Designing a minibinder against a putative bacterial acetyltransferase

The target, a putative bacterial acetyltransferase: MEIADYDLVIDLWKSTEGIGLSEADSKENIRFFLERNHGFSLVALKGNKLVGAVLAGHDGRRGYLHHLAVRREHRKEGLGRRLADGCLEKLKLAGIDKCHIFVFRENSVGKEFWSKIGWLIRGDLHIMSKHI

The starting binder, 91 residues long: GDEEFEYFKDKLKQIASEFLRGSKNGDEDQQFQAKMLKDNIDDIVEEISSVESLAEIIEVIIEQYSSSDDDALKEFVEKLKDLLEEIKAMQ

The site centers on a target loop, Gly118 to Asp124, and the adjoining helical residues Ser115 to Ile117. Nearby lie the target's Arg62, Arg81, Asp85 and Lys98. The binder meets this surface with its second and third helices. All structures and binding effects here are computed, and none has been tested experimentally. Each round mutates the parent, the best binder so far.

Round 1 puts leucine in place of Asn40, which hydrogen-bonds to the target's Gly118 backbone, and tyrosine in place of Glu47, which forms salt bridges with target Lys98 and Arg122. The variant is predicted to bind far more weakly. It docks differently, with Tyr47 against target Ser108, Lys111, Glu112 and Ser115. Losing polar anchors may explain the shift.

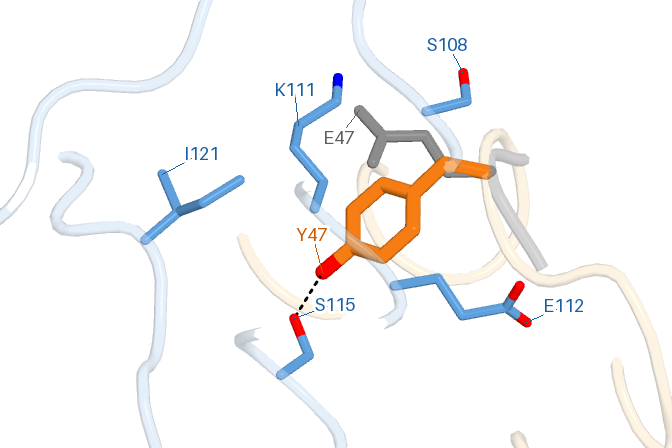
Tyrosine in place of Glu47 near target Lys111, Glu112 and Ser115, with the old binder laid onto the new pose (old side chain gray, new orange, target blue). Here and below, any dashes link polar atoms that lie close in one sampled model; a bond that most other predictions lack is treated as absent in the text.

Round 2 tries glutamate in place of Phe32, which rests against target Arg81 and Ile117, and aspartate in place of Glu47. It comes out far behind in the prediction. Glu32 pairs with Arg81 but sits near the target's like-charged Asp85, while Asp47 keeps only Lys98. Repulsion and lost packing probably both contribute.

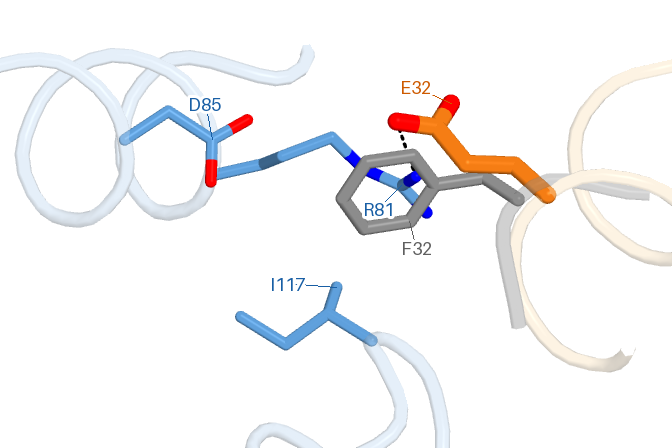
Glutamate in place of Phe32, with target Arg81, Asp85 and Ile117.

Round 3 revisits both positions, with methionine in place of Phe32 and serine in place of Glu47. The predicted effect is strongly negative. Met32 only grazes target Arg81, and Ser47 hardly reaches Arg122. A flexible chain may be a poor substitute for the flat ring.

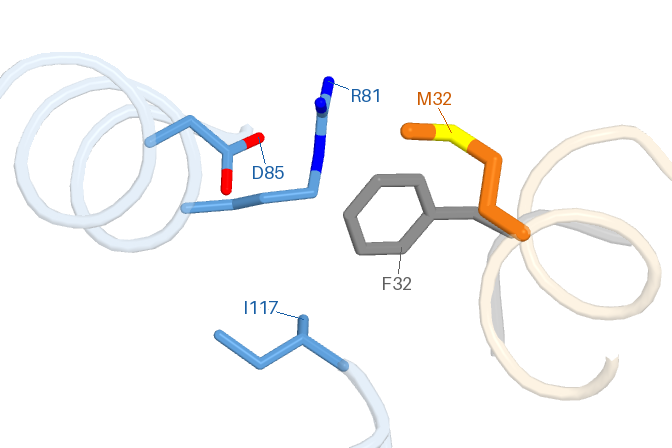
Methionine in place of Phe32, with target Arg81, Asp85 and Ile117.

Round 4 has tryptophan in place of Met36, which lies on target Ile117 and Gly118, and leucine in place of Val60, which lies on target Ile121 and Gly123. Predicted binding is much worse. The model finds no reliable pose, so crowding by the larger side chains is only a guess.

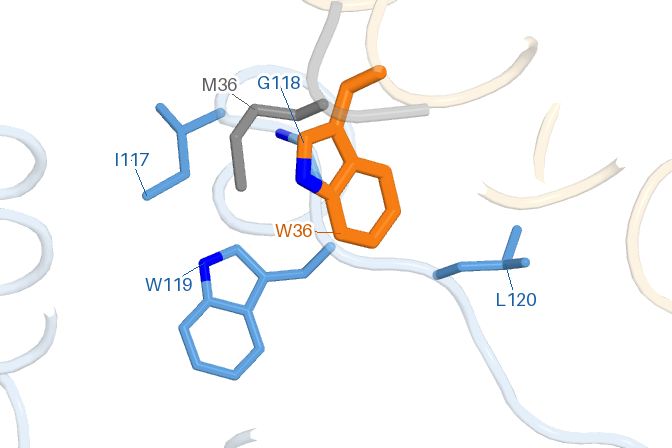
Tryptophan in place of Met36, with target Ile117 through Leu120.

Round 5 brings asparagine in place of the salt-bridging Glu47 and aspartate in place of Glu56, which skims target Gly123 and Asp124. The pair is predicted to impair binding. Asn47 scarcely meets Lys98, Asp56 stays peripheral, and binder Ile44 loses target Leu120. Lost charge pairing and packing may share the blame.

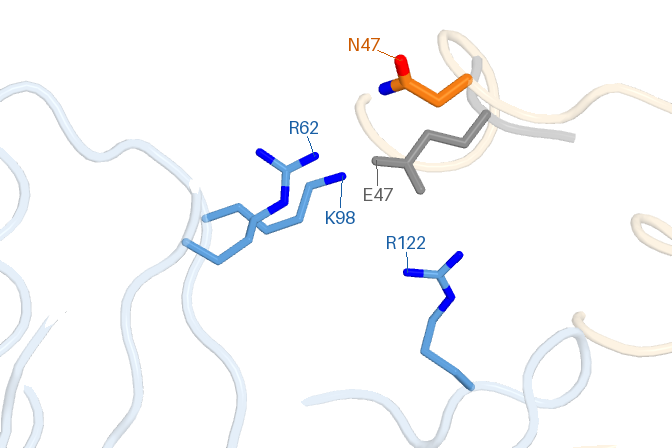
Asparagine in place of Glu47, with target Arg62, Lys98 and Arg122.

Round 6 puts asparagine in place of Met36, beside target Ile117 and Gly118, and alanine in place of the peripheral Glu56. This design is predicted to bind more tightly and becomes the parent. Asn36 hydrogen-bonds to the Ile117 backbone and still touches Gly118. That bond may help, as may removing a negative charge near target Asp124.

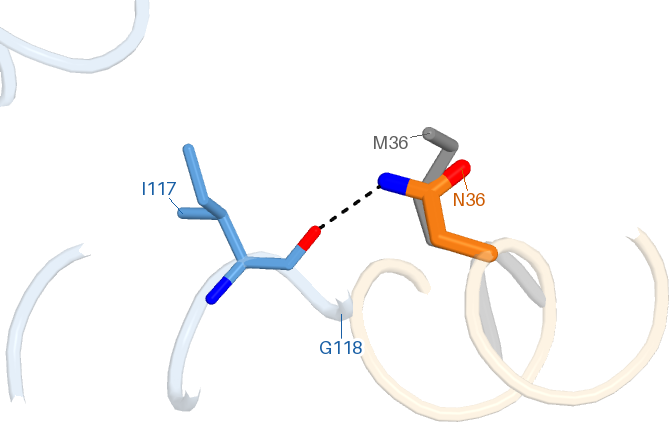
Asparagine in place of Met36, with target Ile117 and Gly118.

Round 7 tests aspartate in place of Gln33 and leucine in place of Tyr65. Both original residues hydrogen-bond to the target's Ser115 backbone, and Tyr65 also to that of Trp119. The variant falls far behind in the prediction. No trustworthy pose emerges, but neither replacement can donate a side-chain hydrogen bond, which may matter.

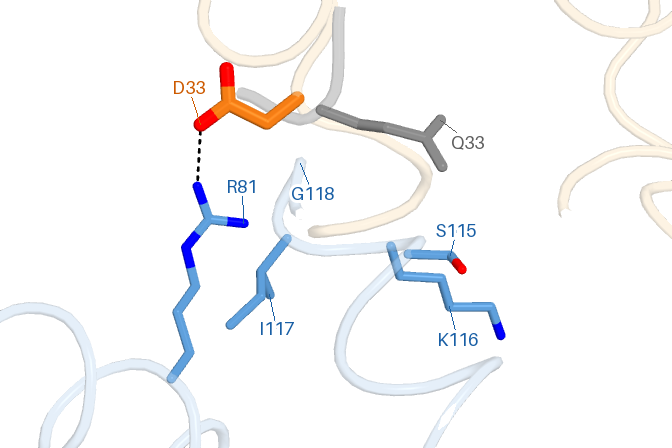
Aspartate in place of Gln33, with target Arg81 and Ser115 through Gly118.

Round 8 repeats aspartate in place of Gln33, now with aspartate in place of Ile41, which only brushes target Leu120. Binding is predicted to be far weaker. Again the pose is uncertain. The shared mutation casts suspicion on Asp33, though a charge at 41 could also disturb the binder's fold.

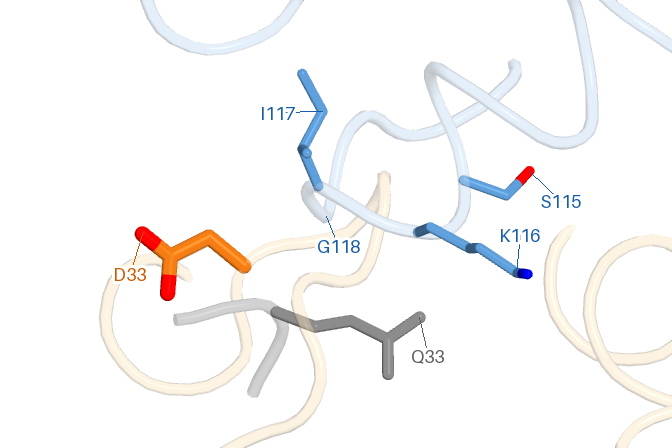
Aspartate in place of Gln33 near target Ser115 through Gly118, with the variant laid onto the earlier design's pose.

Round 9 uses proline in place of Glu47, which in this parent also pairs with target Arg62, and glutamine in place of Val60, on target Ile121 and Gly123. The predicted effect is negative. Gln60 keeps those neighbors, but Pro47 makes no lasting contact and binder Ile44 loses Leu120. Proline may distort the helix.

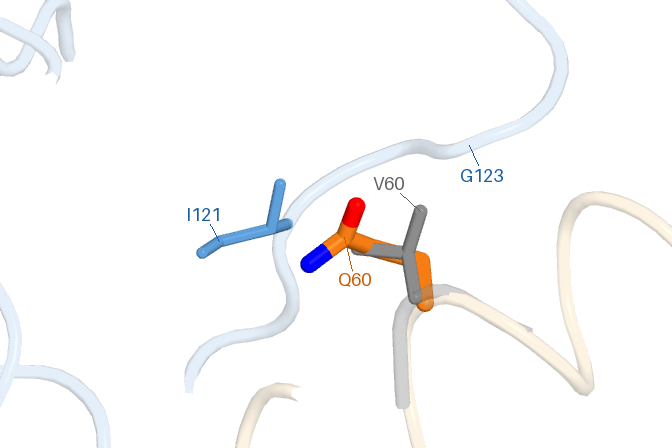
Glutamine in place of Val60, with target Ile121 and Gly123.

Round 10 introduces tyrosine in place of Phe32, on target Arg81 and Ile117, and serine in place of Val60, on the target loop. It comes out ahead in the prediction, and both mutations are carried forward. Tyr32 retains the ring's packing and hydrogen-bonds to target Asp85, while Ser60 bonds to the Ile121 and Gly123 backbone. Binder Ala56 and Ile57 gain packing against Asp124 and Arg122, respectively. Either new hydroxyl could account for the gain.

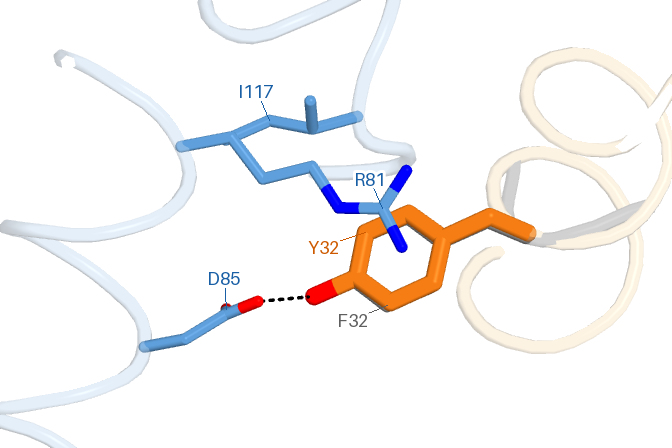
Tyrosine in place of Phe32, with target Arg81, Asp85 and Ile117.

Round 11 places glycine in place of Asp43, a salt-bridge partner of target Lys98, and tyrosine in place of Ile44, which covers target Leu120 and Arg122. The variant is predicted to bind worse. Gly43 nearly loses Lys98. Tyr44 keeps its neighbors, but binder Ile57 and Ser60 give up loop contacts, perhaps displaced by the ring.

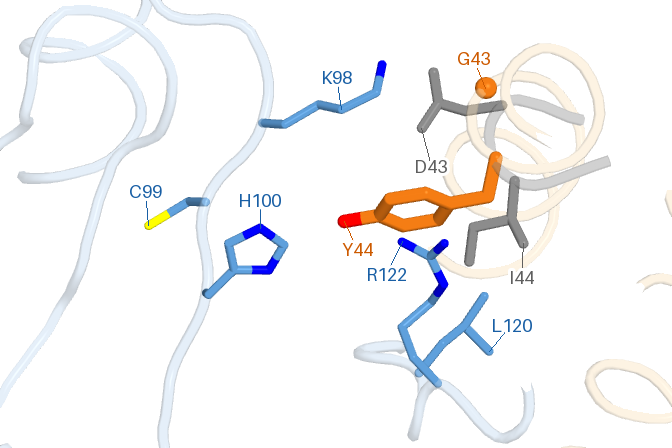
Tyrosine in place of Ile44 and glycine in place of Asp43, with target Lys98, Leu120 and Arg122.

Round 12 combines glutamate in place of Gln30, which has no stable target contact, with serine in place of Asp43, opposite target Lys98. Predicted binding is essentially unchanged, and the parent stays. Glu30 remains uninvolved, while Ser43 hydrogen-bonds to Lys98, which may compensate for the salt bridge.

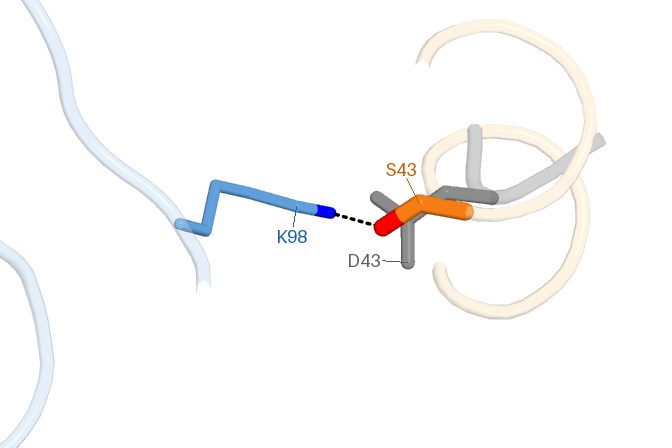
Serine in place of Asp43, with target Lys98.

Round 13 puts isoleucine in place of Leu37, on target Gly118 and Leu120, and glycine in place of Ser53, at the fringe near target Asp124. The pair is predicted to improve binding, giving a new parent. Both positions keep their neighbors, while binder Tyr65 trades its Trp119 backbone bond for packing on Leu120. The contacts do not clearly explain the gain.

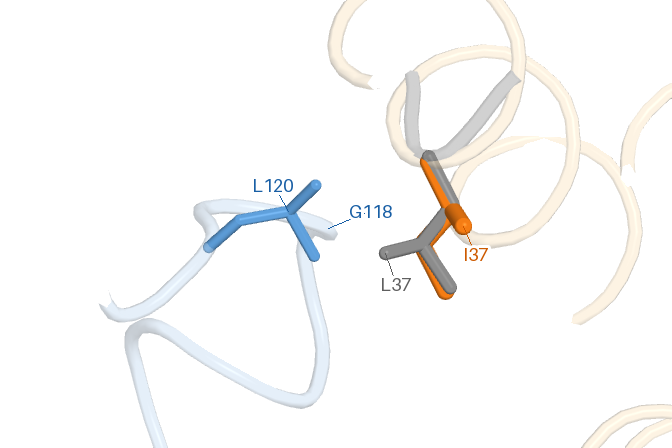
Isoleucine in place of Leu37, with target Gly118 and Leu120.

Round 14 tries tryptophan in place of Ile44, over target Leu120 and Arg122, and threonine in place of Tyr65, which engages target Ser115 and Leu120. This variant is predicted to bind much more weakly. Thr65 hardly reaches Ser115. Trp44 keeps its neighbors, but Ile57 and Ser60 lose loop contacts as in round 11, again suggesting too much bulk at 44.

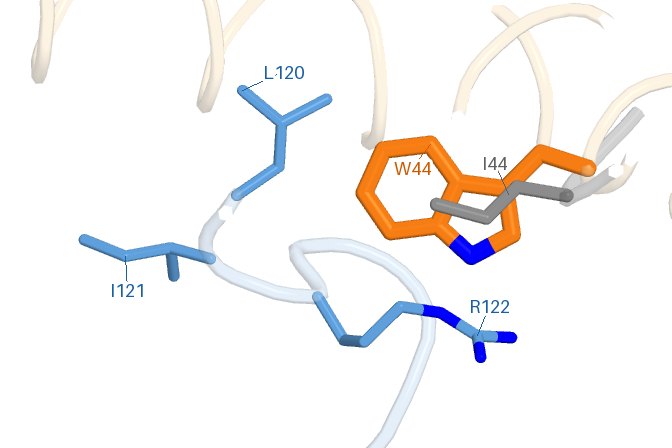
Tryptophan in place of Ile44, with target Leu120, Ile121 and Arg122.

Round 15 has asparagine in place of Ala56, against target Asp124, and methionine in place of Gln64, which hydrogen-bonds to target Ser115 and the Trp119 and Ile121 backbone. It comes out behind in the prediction. Asn56 still touches Asp124, while Met64 packs without making those bonds, the likelier cost.

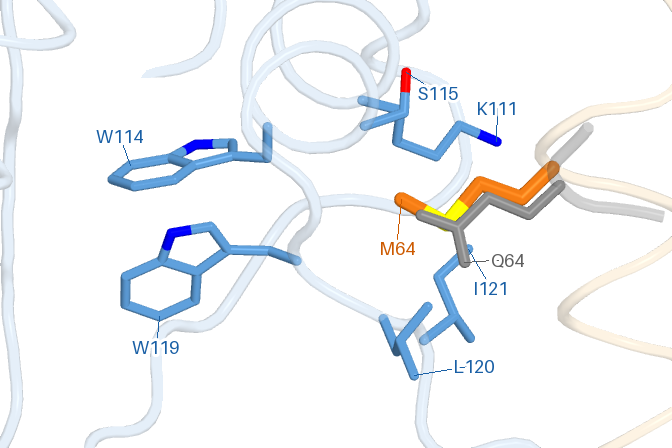
Methionine in place of Gln64, with target Ser115, Trp119, Leu120 and Ile121.

Round 16 brings phenylalanine in place of Asp43, the partner of target Lys98, and glutamate in place of Tyr65, on target Ser115 and Leu120. The mutations are predicted to impair binding. Phe43 finds no steady partner, and Glu65 hydrogen-bonds to Ser115 but lacks the ring's packing. Either loss could matter.

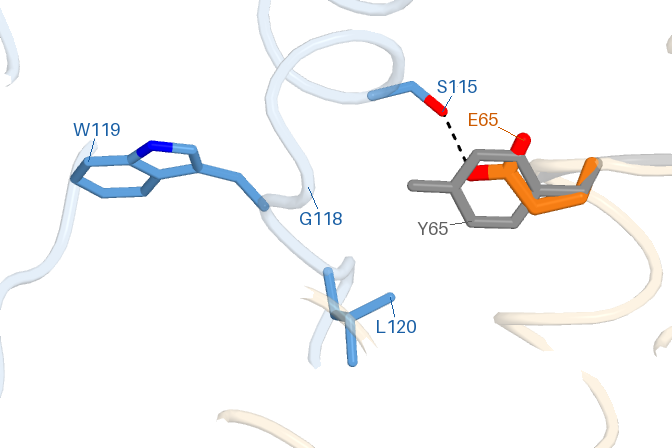
Glutamate in place of Tyr65, with target Ser115, Gly118, Trp119 and Leu120.

Round 17 tests glutamate in place of Asp29, which pairs with target Arg81, and serine in place of Glu47, which pairs with target Arg62, Lys98 and Arg122. The predicted effect is about neutral, so the parent is retained. Both positions lose their salt bridges, while binder Ile48 gains target Asp124. These bridges seem dispensable here, which suggests that Met32 was the larger problem in round 3.

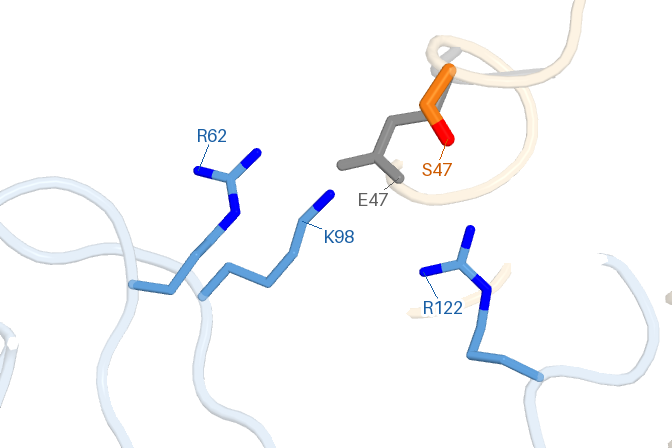
Serine in place of Glu47, with target Arg62, Lys98 and Arg122.

The best design comes from round 13 and carries Tyr32, Asn36, Ile37, Gly53, Ala56 and Ser60. It is predicted to bind far better than the start, with a confidently modeled interface.

Its sequence: GDEEFEYFKDKLKQIASEFLRGSKNGDEDQQYQAKNIKDNIDDIVEEISSVEGLAAIIESIIEQYSSSDDDALKEFVEKLKDLLEEIKAMQ

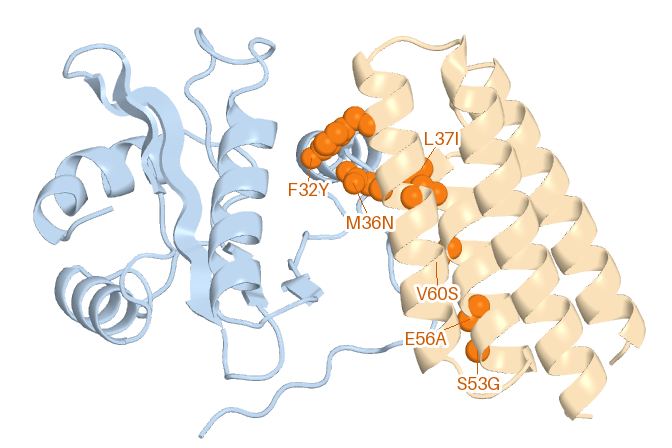
The final complex, with the target pale blue, the binder pale orange and side chains that differ from the start as orange spheres.

The predictions favor a binder that hydrogen-bonds to the target's exposed backbone from Ser115 to Gly123, using neutral polar side chains: Gln33, Asn36, Asn40, Ser60 and Gln64, along with Tyr65. They favor medium aliphatic residues at binder positions 37, 44 and 61 around target Leu120, and at 57 beside Arg122. At 32 they favor an aromatic ring on target Arg81 and Ile117, with a hydroxyl for Asp85. Binder Glu28, Asp29, Asp43 and Glu47 complement the target's basic residues, though the last three can change in some combinations at little predicted cost.

Because mutations came in pairs, individual preferences remain inferences. The predictions argue against large rings at binder positions 36 and 44, acids at 32 and 33, proline at 47, and giving up the amide at 64 or the ring at 65.